# A minibinder for an amino-acid N-acetyltransferase

Our target was the amino-acid N-acetyltransferase from Alphaproteobacteria.

Target sequence: MDAQQVSEGFDLANPGDAVAMTELARRAYAHYIPVINAVPVPMTADYAAHIWRDDVWVLRSGTSLAASLVLIRHPDHLLIESIAVDPEEQGKGRGRQLLDWARRRAADFGLSEIRLYTNVLMTENRAWYQRAGFAETHEEQRGDKRIVHMRLTM

Starting binder sequence: MSMIDEMKKFLEEEKKSPISISKKRFENAMEALVEYTKKEGEKEEAEEIYEKLKKFMEENEGKDLLDVLSSFIEELEQ

Co-folded model of the target and the binder:
């Protein structure tokens, strides 16, 4: 095995990962249910659809998923549609690892901006994205949910 | 929406990408599309179409994958 050449650990997701990605999202987001009084979108997303349509990556740890990343290409930016880190992987820099990969994918696509949006009540996530260099740009009411849009210019 | 219609949408979106599609990405997408087809009768048809696509790809090895897919779709619609 190439001891130093892990492609930063990221594998292109395959169709067999869809169930594991849902399970990872459930582990990573369930604590937000009482915070936002709703089921977070990542817990109910159709990962099989994302796999065939979008730029989807997983980070493996043994036989399970340590993290996942769903990226959607737009003409002028790369959207982080979902990002998940297994709670058992906390404290290992996985979130930074995922953002660095997203930056690399944006560069590969010739895009200079990464965007995301998140529920305004997910205050820990908002703070983390801000420390990672994202700026909040505006809030939007989307049905019964209020979301904040954020962007990172590279 | 039929397997063919979804393949056309995939083709149009991938043509907008500045990066050439890898064989792994292409195969993952087609396999995921079959799994995405939820109705039992349509899933069996989608599996049959994908088996035909795999054979068509073997017959067109080395050619640009999006061109191969485009030609395959044209052949199916005849």
């Amino acid at each position: 095995m190439d001891a130093q050449q892990v492609s930063e650990g990221f594998d292109l997701a395959n169709p067999g990962d869809a169930v594991a990605m849902t399970e990872l999202a459930r582990r990573a987001y369930a604590h937000y249910i009482p915070v936002i009084n709703a089921v977070p979108v990542p817990m109910t997303a159709d990962y099989a659809a994302h796999i065939w349509r979008d730029d989807v990556w997983v980070l493996r740890s043994g036989t399970s998923l340590a993290a996942s990343l769903v990226l959607i290409r737009h003409p002028d930016h790369l959207l982080i549609e979902s990002i998940a880190v297994d709670p058992e992987e906390q404290g290992k820099g996985r979130g930074r690892q995922l953002l660095d990969w997203a930056r690399r994918r944006a560069a590969d696509f010739g895009l200079s901006e990464i965007r995301l949006y998140t529920n305004v009540l997910m205050t820990e996530n908002r703070a983390w994205y801000q420390r990672a260099g994202f700026a909040e740009t505006h809030e939007e009411q989307r049905g019964d949910k209020r979301i904040v849009h954020m962007r990172l210019t590279m | 929406m039929s397997m063919i219609d979804e393949m056309k949408k995939f083709l149009e979106e991938e043509k907008k990408s500045p990066i050439s599609i890898s064989k792994k990405r292409f195969e993952n997408a087609m396999e995921a599309l079959v799994e995405y087809t939820k109705k039992e009768g349509e899933k069996e048809e989608a599996e049959e179409i994908y088996e035909k696509l795999k054979k068509f790809m073997e017959e067109n090895e080395g050619k640009d994958l999006l061109d191969v897919l485009s030609s395959f779709i044209e052949e199916l619609e005849q």

Every structure and binding effect described here was computed, and none was measured.

## The binder's loop and the patch around target W52

The first candidate swapped P to L at position 18, in a binder loop, where the proline had rested against target F109. The result was a predicted loss, and the starting design stayed. No reliable bound arrangement emerged, so we could only infer a cause: proline restricts the backbone and may have held the loop in a useful shape.

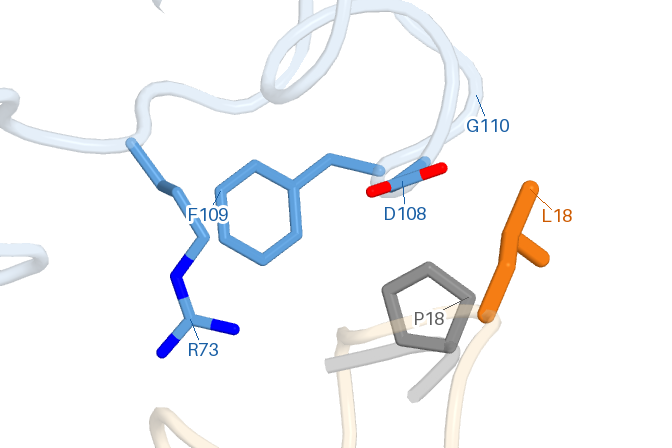
P to L at position 18, with the old side chain gray, the new one orange, and target R73, D108, F109 and G110 blue. Only one of the repeated predictions is pictured each time, with dashes for its possible hydrogen bonds; some don't hold up in repeat predictions, and the text doesn't count them.

Next came A to W at position 32, on the binder's second helix. The alanine had nestled against target P15, I51 and W52. This swap was predicted to diminish binding greatly and was dropped. The binder could not be placed with confidence, probably because a space suited to a methyl group had no room for an indole ring.

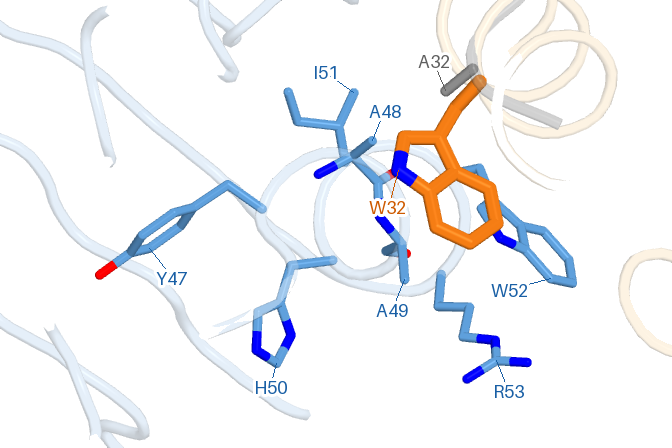
A to W at position 32, laid onto the earlier design's pose, near target A48, A49, I51 and W52.

On the first helix, a candidate swapped K to E at position 9, where the lysine had sat close to the similarly charged target R53. It brought a predicted gain and became the best design so far. Binder E9 formed a salt bridge with target R53 and lay against target W52, so the likely explanation was that repulsion had turned into attraction.

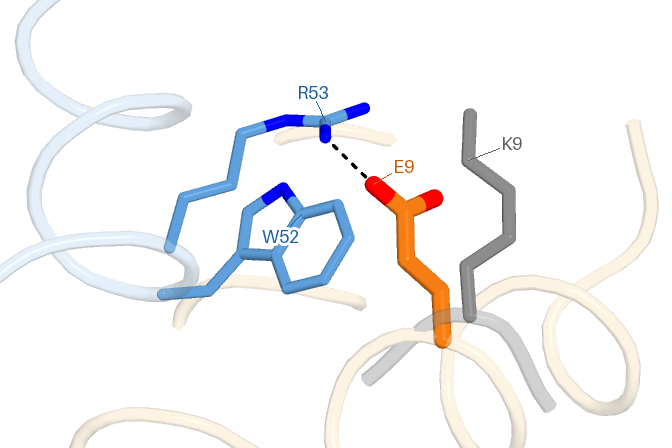
K to E at position 9, beside target W52 and R53.

Back on the second helix, the swap was L to I at position 33, whose leucine had touched target W52. The candidate underperformed badly in silico and was set aside. It had no trustworthy pose to explain why. Isoleucine matches leucine in size but branches nearer the backbone, a shape that may have fitted poorly among the neighbors it had here.

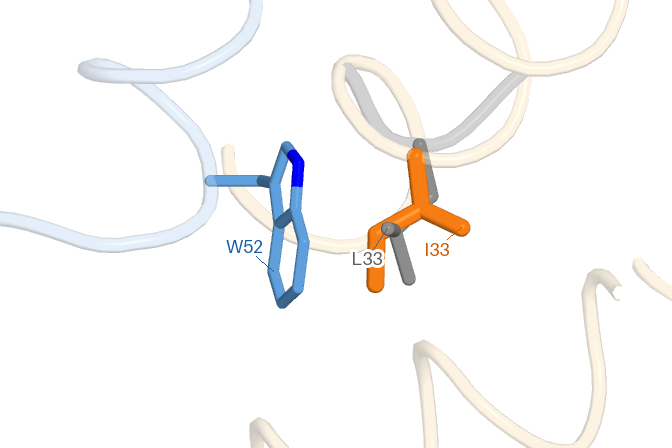
L to I at position 33, overlaid on the earlier design's pose, with target W52.

Then came E to K at position 6, on the first helix. In the best design so far, this glutamate touched target W52 and formed a salt bridge with target R53. The swap was predicted to stabilize the complex, and it was carried forward alongside binder E9.

The lysine kept the W52 contact and gave up the bridge, while binder Y36 gained a hydrogen bond to target D46 and a contact with target A48. The benefit may therefore have come from a small adjustment across the interface, worth more than the lost charge pair.

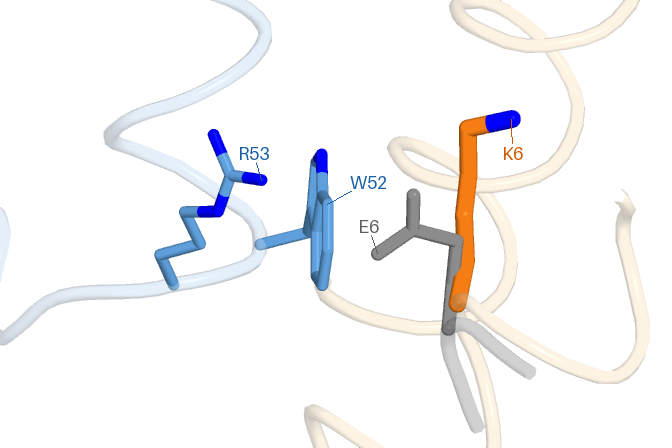
E to K at position 6, next to target W52 and R53.

## The loop facing target F109

The following candidate swapped I to P at position 19, a loop residue that had leaned on target F109. It showed a predicted loss and was not kept. Proline still reached F109, and binder E35 gained a contact with target P15. However, binder P18 left target F109, binder K24 left target L12, and binder R25 lost its hydrogen bond to the backbone of target W52. Consecutive prolines may have bent the loop and shifted the adjoining helix.

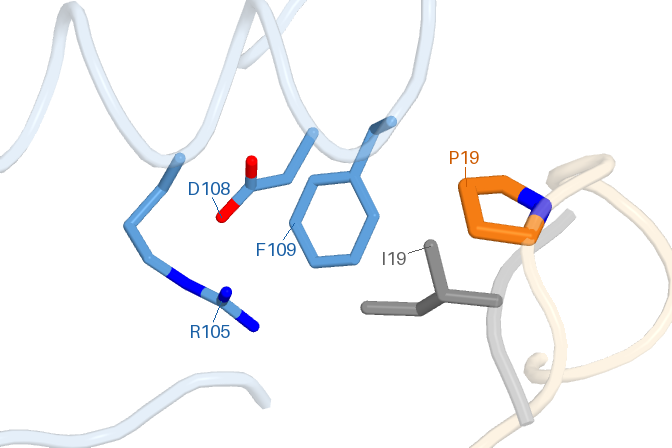
I to P at position 19, facing target R105, D108 and F109.

Two swaps then arrived together, S to G at position 17 and E to R at position 74. The loop serine had grazed target R73 and F109, while the glutamate, on the fourth helix, had no lasting target contact. The pair was predicted to diminish binding and was discarded.

Glycine brushed only target R73, and the arginine found no steady partner. Again binder E35 met target P15, and binder R25 lost its bond to the target W52 backbone. A looser loop was plausible, but neither swap was tested alone.

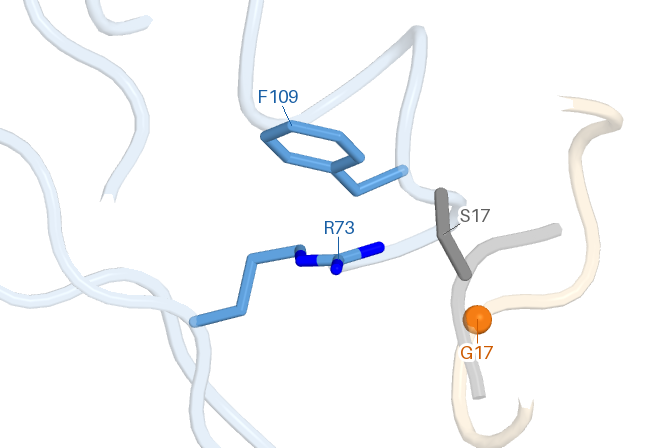
S to G at position 17, with target R73 and F109.

## The second helix and its adjoining loop

Now the swap was A to V at position 29, on the second helix, where the alanine had only just reached target W52. This candidate underperformed in silico, so alanine stayed. Valine made fuller contact with W52, but that tryptophan lost its contact with binder F10 and its backbone bond to binder R25. Binder K24 also came away from target L12. The extra bulk seemed to buy local contact at its neighbors' expense.

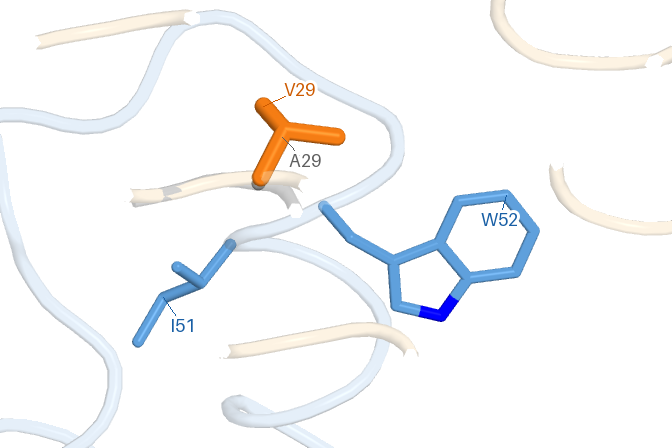
A to V at position 29, beside target I51 and W52.

Nearer the start of that helix came K to M at position 24, where the lysine had lain against target L12. The swap was predicted to destabilize the complex and was left behind. Methionine touched the same leucine, so the contacts did not explain the result.

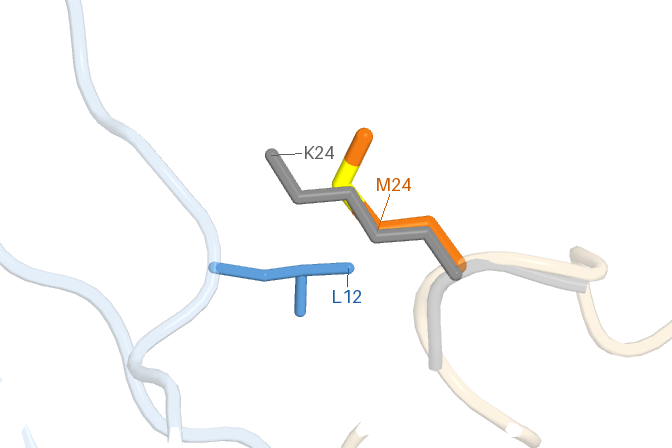
K to M at position 24, next to target L12.

One residue along, a candidate swapped R to N at position 25. The arginine had rested on target L12 and hydrogen-bonded to the backbone of target W52 and D54. The predicted loss was large, and arginine was retained. No dependable binding geometry was found. Asparagine can also donate hydrogen bonds, but it was probably too short to cover the leucine and reach that backbone.

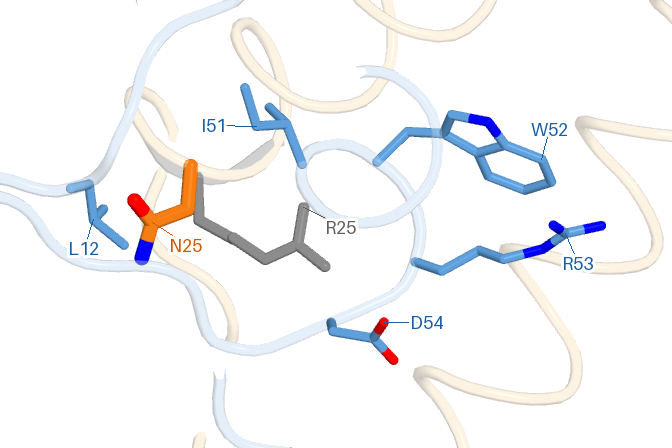
R to N at position 25, laid onto the earlier design's pose, near target L12, I51, W52 and D54.

Another candidate carried A to V at position 32, the alanine surrounded by target P15, I51 and W52. It underperformed the best design so far in silico and was dropped. Valine kept those partners and added target A48, but binder Y36 lost its own contact with A48. Taken with the larger predicted loss for tryptophan, this suggested a tight space where the penalty grew with size.

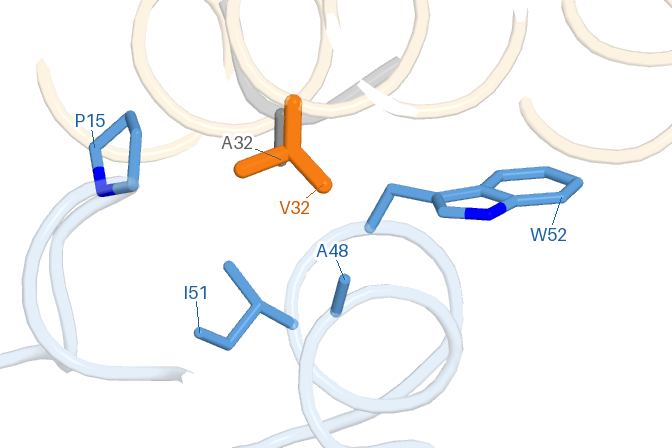
A to V at position 32, among target P15, A48, I51 and W52.

The next pair was I to W at position 19 and E to M at position 31. The loop isoleucine had touched target F109, and the glutamate, on the second helix, had touched target P15. Together they were predicted to destabilize the complex severely, and neither was kept. The binder's placement was uncertain. Tryptophan might have crowded the loop, though we could not separate its effect from the methionine's.

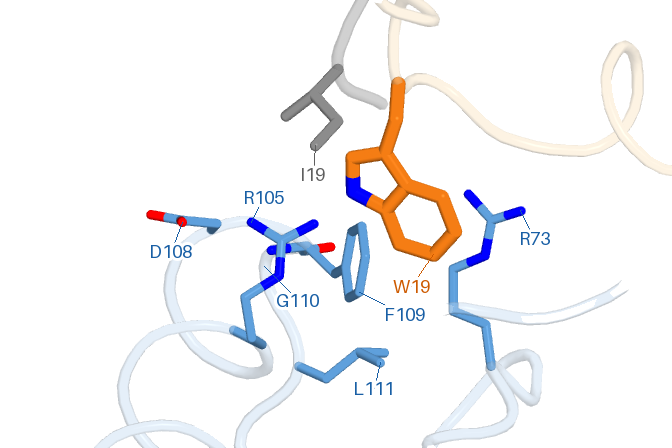
I to W at position 19, with target R73, R105, D108 and F109.

## The target surface from D46 to R53

On the first helix, E to Q at position 9 came with K to R at position 16. The glutamate had touched target W52 and paired with target R53, while the lysine had skimmed target R73. A predicted loss followed, and the best design so far stood.

Glutamine kept the W52 contact without the salt bridge, and the new arginine still only skimmed R73. Losing the negative charge was the likelier cause, given the earlier predicted gain at position 9, although this candidate did not isolate it.

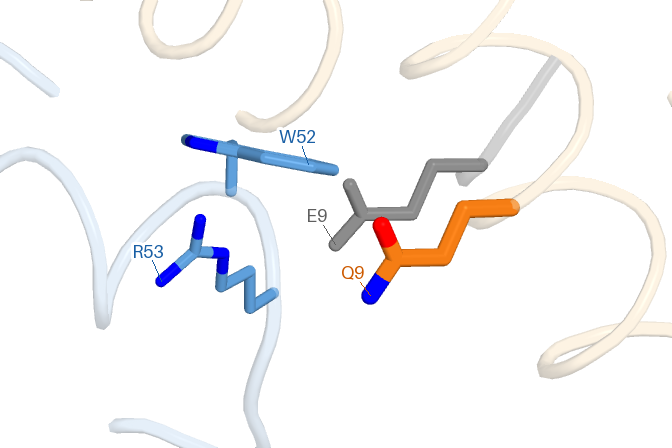
E to Q at position 9, beside target W52 and R53.

Farther along the second helix, the swap was Y to R at position 36. The tyrosine had lain across target D46, A48 and A49, with a hydrogen bond to D46. This change was predicted to diminish binding sharply and was not adopted. Arginine formed a salt bridge with D46 but lost the packing. Apparently a charge pair could not replace nonpolar contact on this alanine patch.

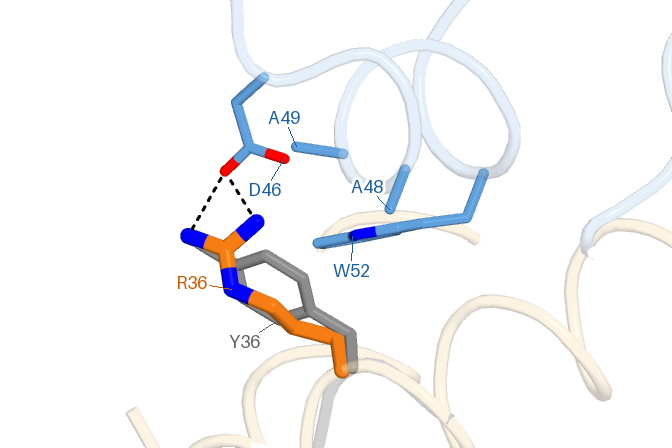
Y to R at position 36, near target D46, A48, A49 and W52.

Neighboring charges on the first helix were then reversed, with K to E at position 8 and E to K at position 9. Binder K8 had no persistent target partner, whereas binder E9 engaged target W52 and R53. The candidate underperformed in silico and was set aside. Neither new residue held a steady target contact. That fitted a preference for negative charge near R53, though position 8 might also have contributed.

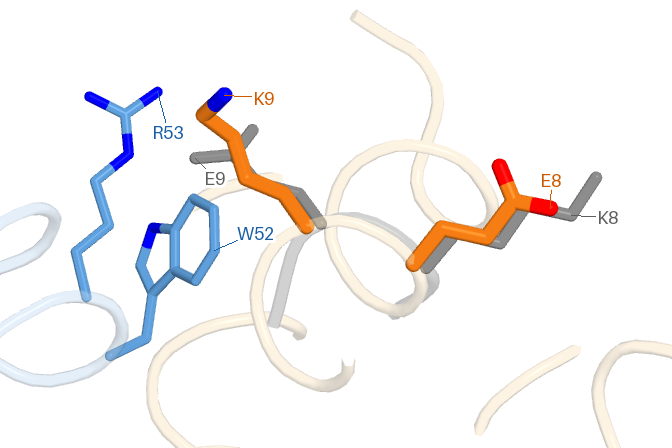
K to E at position 8 and E to K at position 9, with target W52 and R53.

Next was L to S at position 33, the second-helix leucine lying against target W52. Here we saw a predicted loss, and the serine was not kept. It still touched W52, and binder K38 gained a salt bridge with target D46. But binder F10 lost contact with W52, and binder Y36 lost its hydrogen bond to D46. A small polar residue may have given the surrounding hydrophobic cluster too little support.

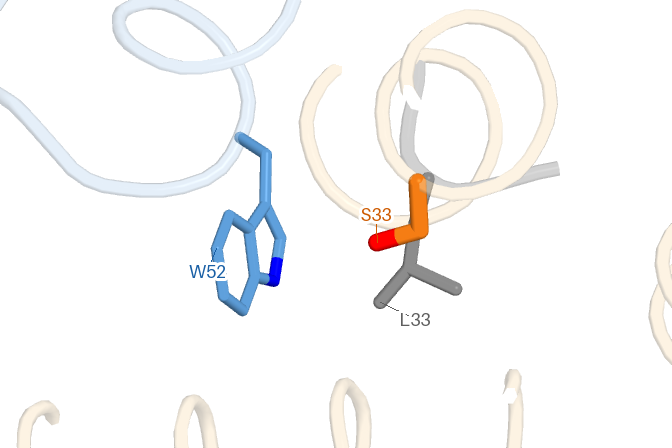
L to S at position 33, next to target W52.

A further candidate combined L to I at position 33 with Y to V at position 36. The leucine had contacted target W52, and the tyrosine had covered target D46, A48 and A49 while hydrogen-bonding to D46. The pair was predicted to boost binding greatly and became the best design so far.

Binder I33 touched target W52, and binder V36 touched only target A48, so these contacts alone did not explain the gain. Remember that isoleucine had brought a large predicted loss with tyrosine at position 36. These positions lay about a helical turn apart, and the smaller valine may have made room for it. Still, valine was never tried alone, and position 6 had also changed in between.

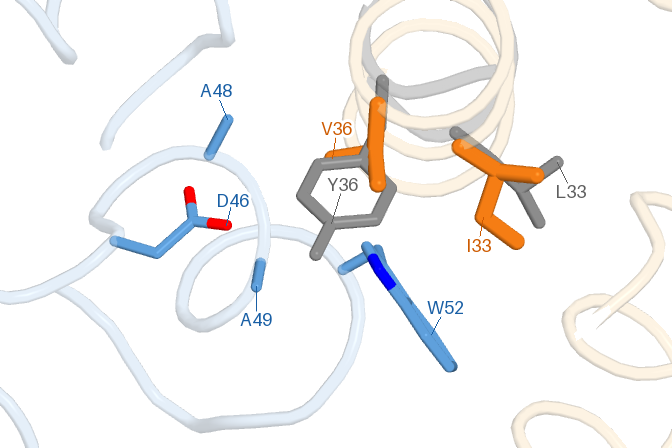
L to I at position 33 and Y to V at position 36, with target D46, A48, A49 and W52.

## The second helix beside target L12 and P15

On that background came R to W at position 25 and A to Y at position 32. The arginine had touched target L12 and hydrogen-bonded to the backbone of target I51, W52 and D54. The alanine had sat against target P15, I51 and W52. The candidate underperformed by a wide margin in silico and was discarded.

No convincing pose emerged. Lost hydrogen bonds and crowding were both plausible from the earlier single swaps, but their shares could not be separated.

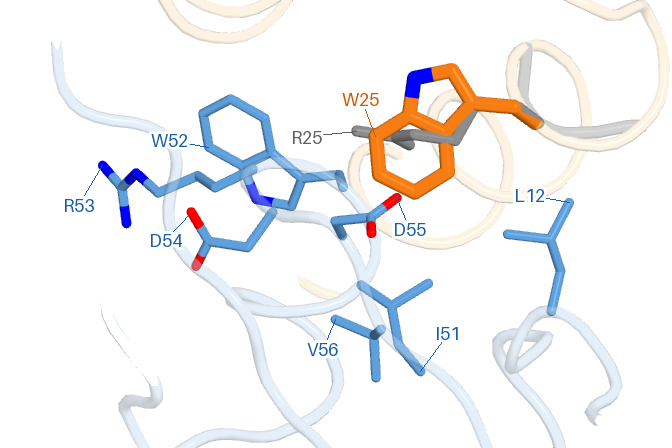
R to W at position 25, overlaid on the earlier design's pose, near target L12, I51, W52 and D54.

## The whole interface

The best design overall carried E to K at position 6, K to E at position 9, L to I at position 33 and Y to V at position 36. It far outperformed the start in silico, and its interface was predicted with confidence.

Final binder sequence: MSMIDKMKEFLEEEKKSPISISKKRFENAMEAIVEVTKKEGEKEEAEEIYEKLKKFMEENEGKDLLDVLSSFIEELEQ

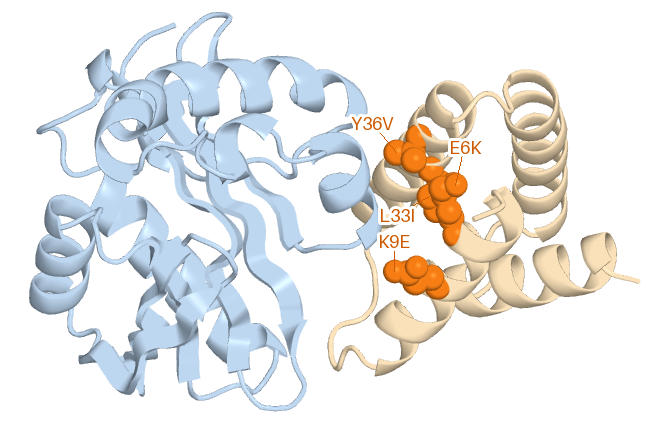
The whole final complex, with the target pale blue, the binder pale orange, and side chains that differ from the start as orange spheres.

So what did this target want? The predictions favored a close fit around target W52, supplied by binder K6, E9, F10, A29, A32 and I33. Within that group, they preferred alanine at positions 29 and 32, a negative charge at 9 facing target R53, and lysine over glutamate at 6. Positions 33 and 36 did best as a hydrophobic pair, isoleucine with valine, the valine resting on target A48.

Around that center, the predictions favored a long arginine at binder position 25, reaching the backbone of target I51, W52 and D54, with binder K24 beside it on target L12. They also favored keeping binder P18 and I19 against target F109. Binder N28 and E31 covered the target stretch from A13 to P15, and binder E13 made a backbone hydrogen bond to target R73, though none of these was varied alone.

The changes to avoid, by these predictions, were added bulk at binder positions 29 and 32, a short side chain at 25, serine at 33, arginine at 36, and disturbance of the loop. Above all, they favored judging neighbors together, since the same isoleucine appeared in both a large predicted loss and a large predicted gain.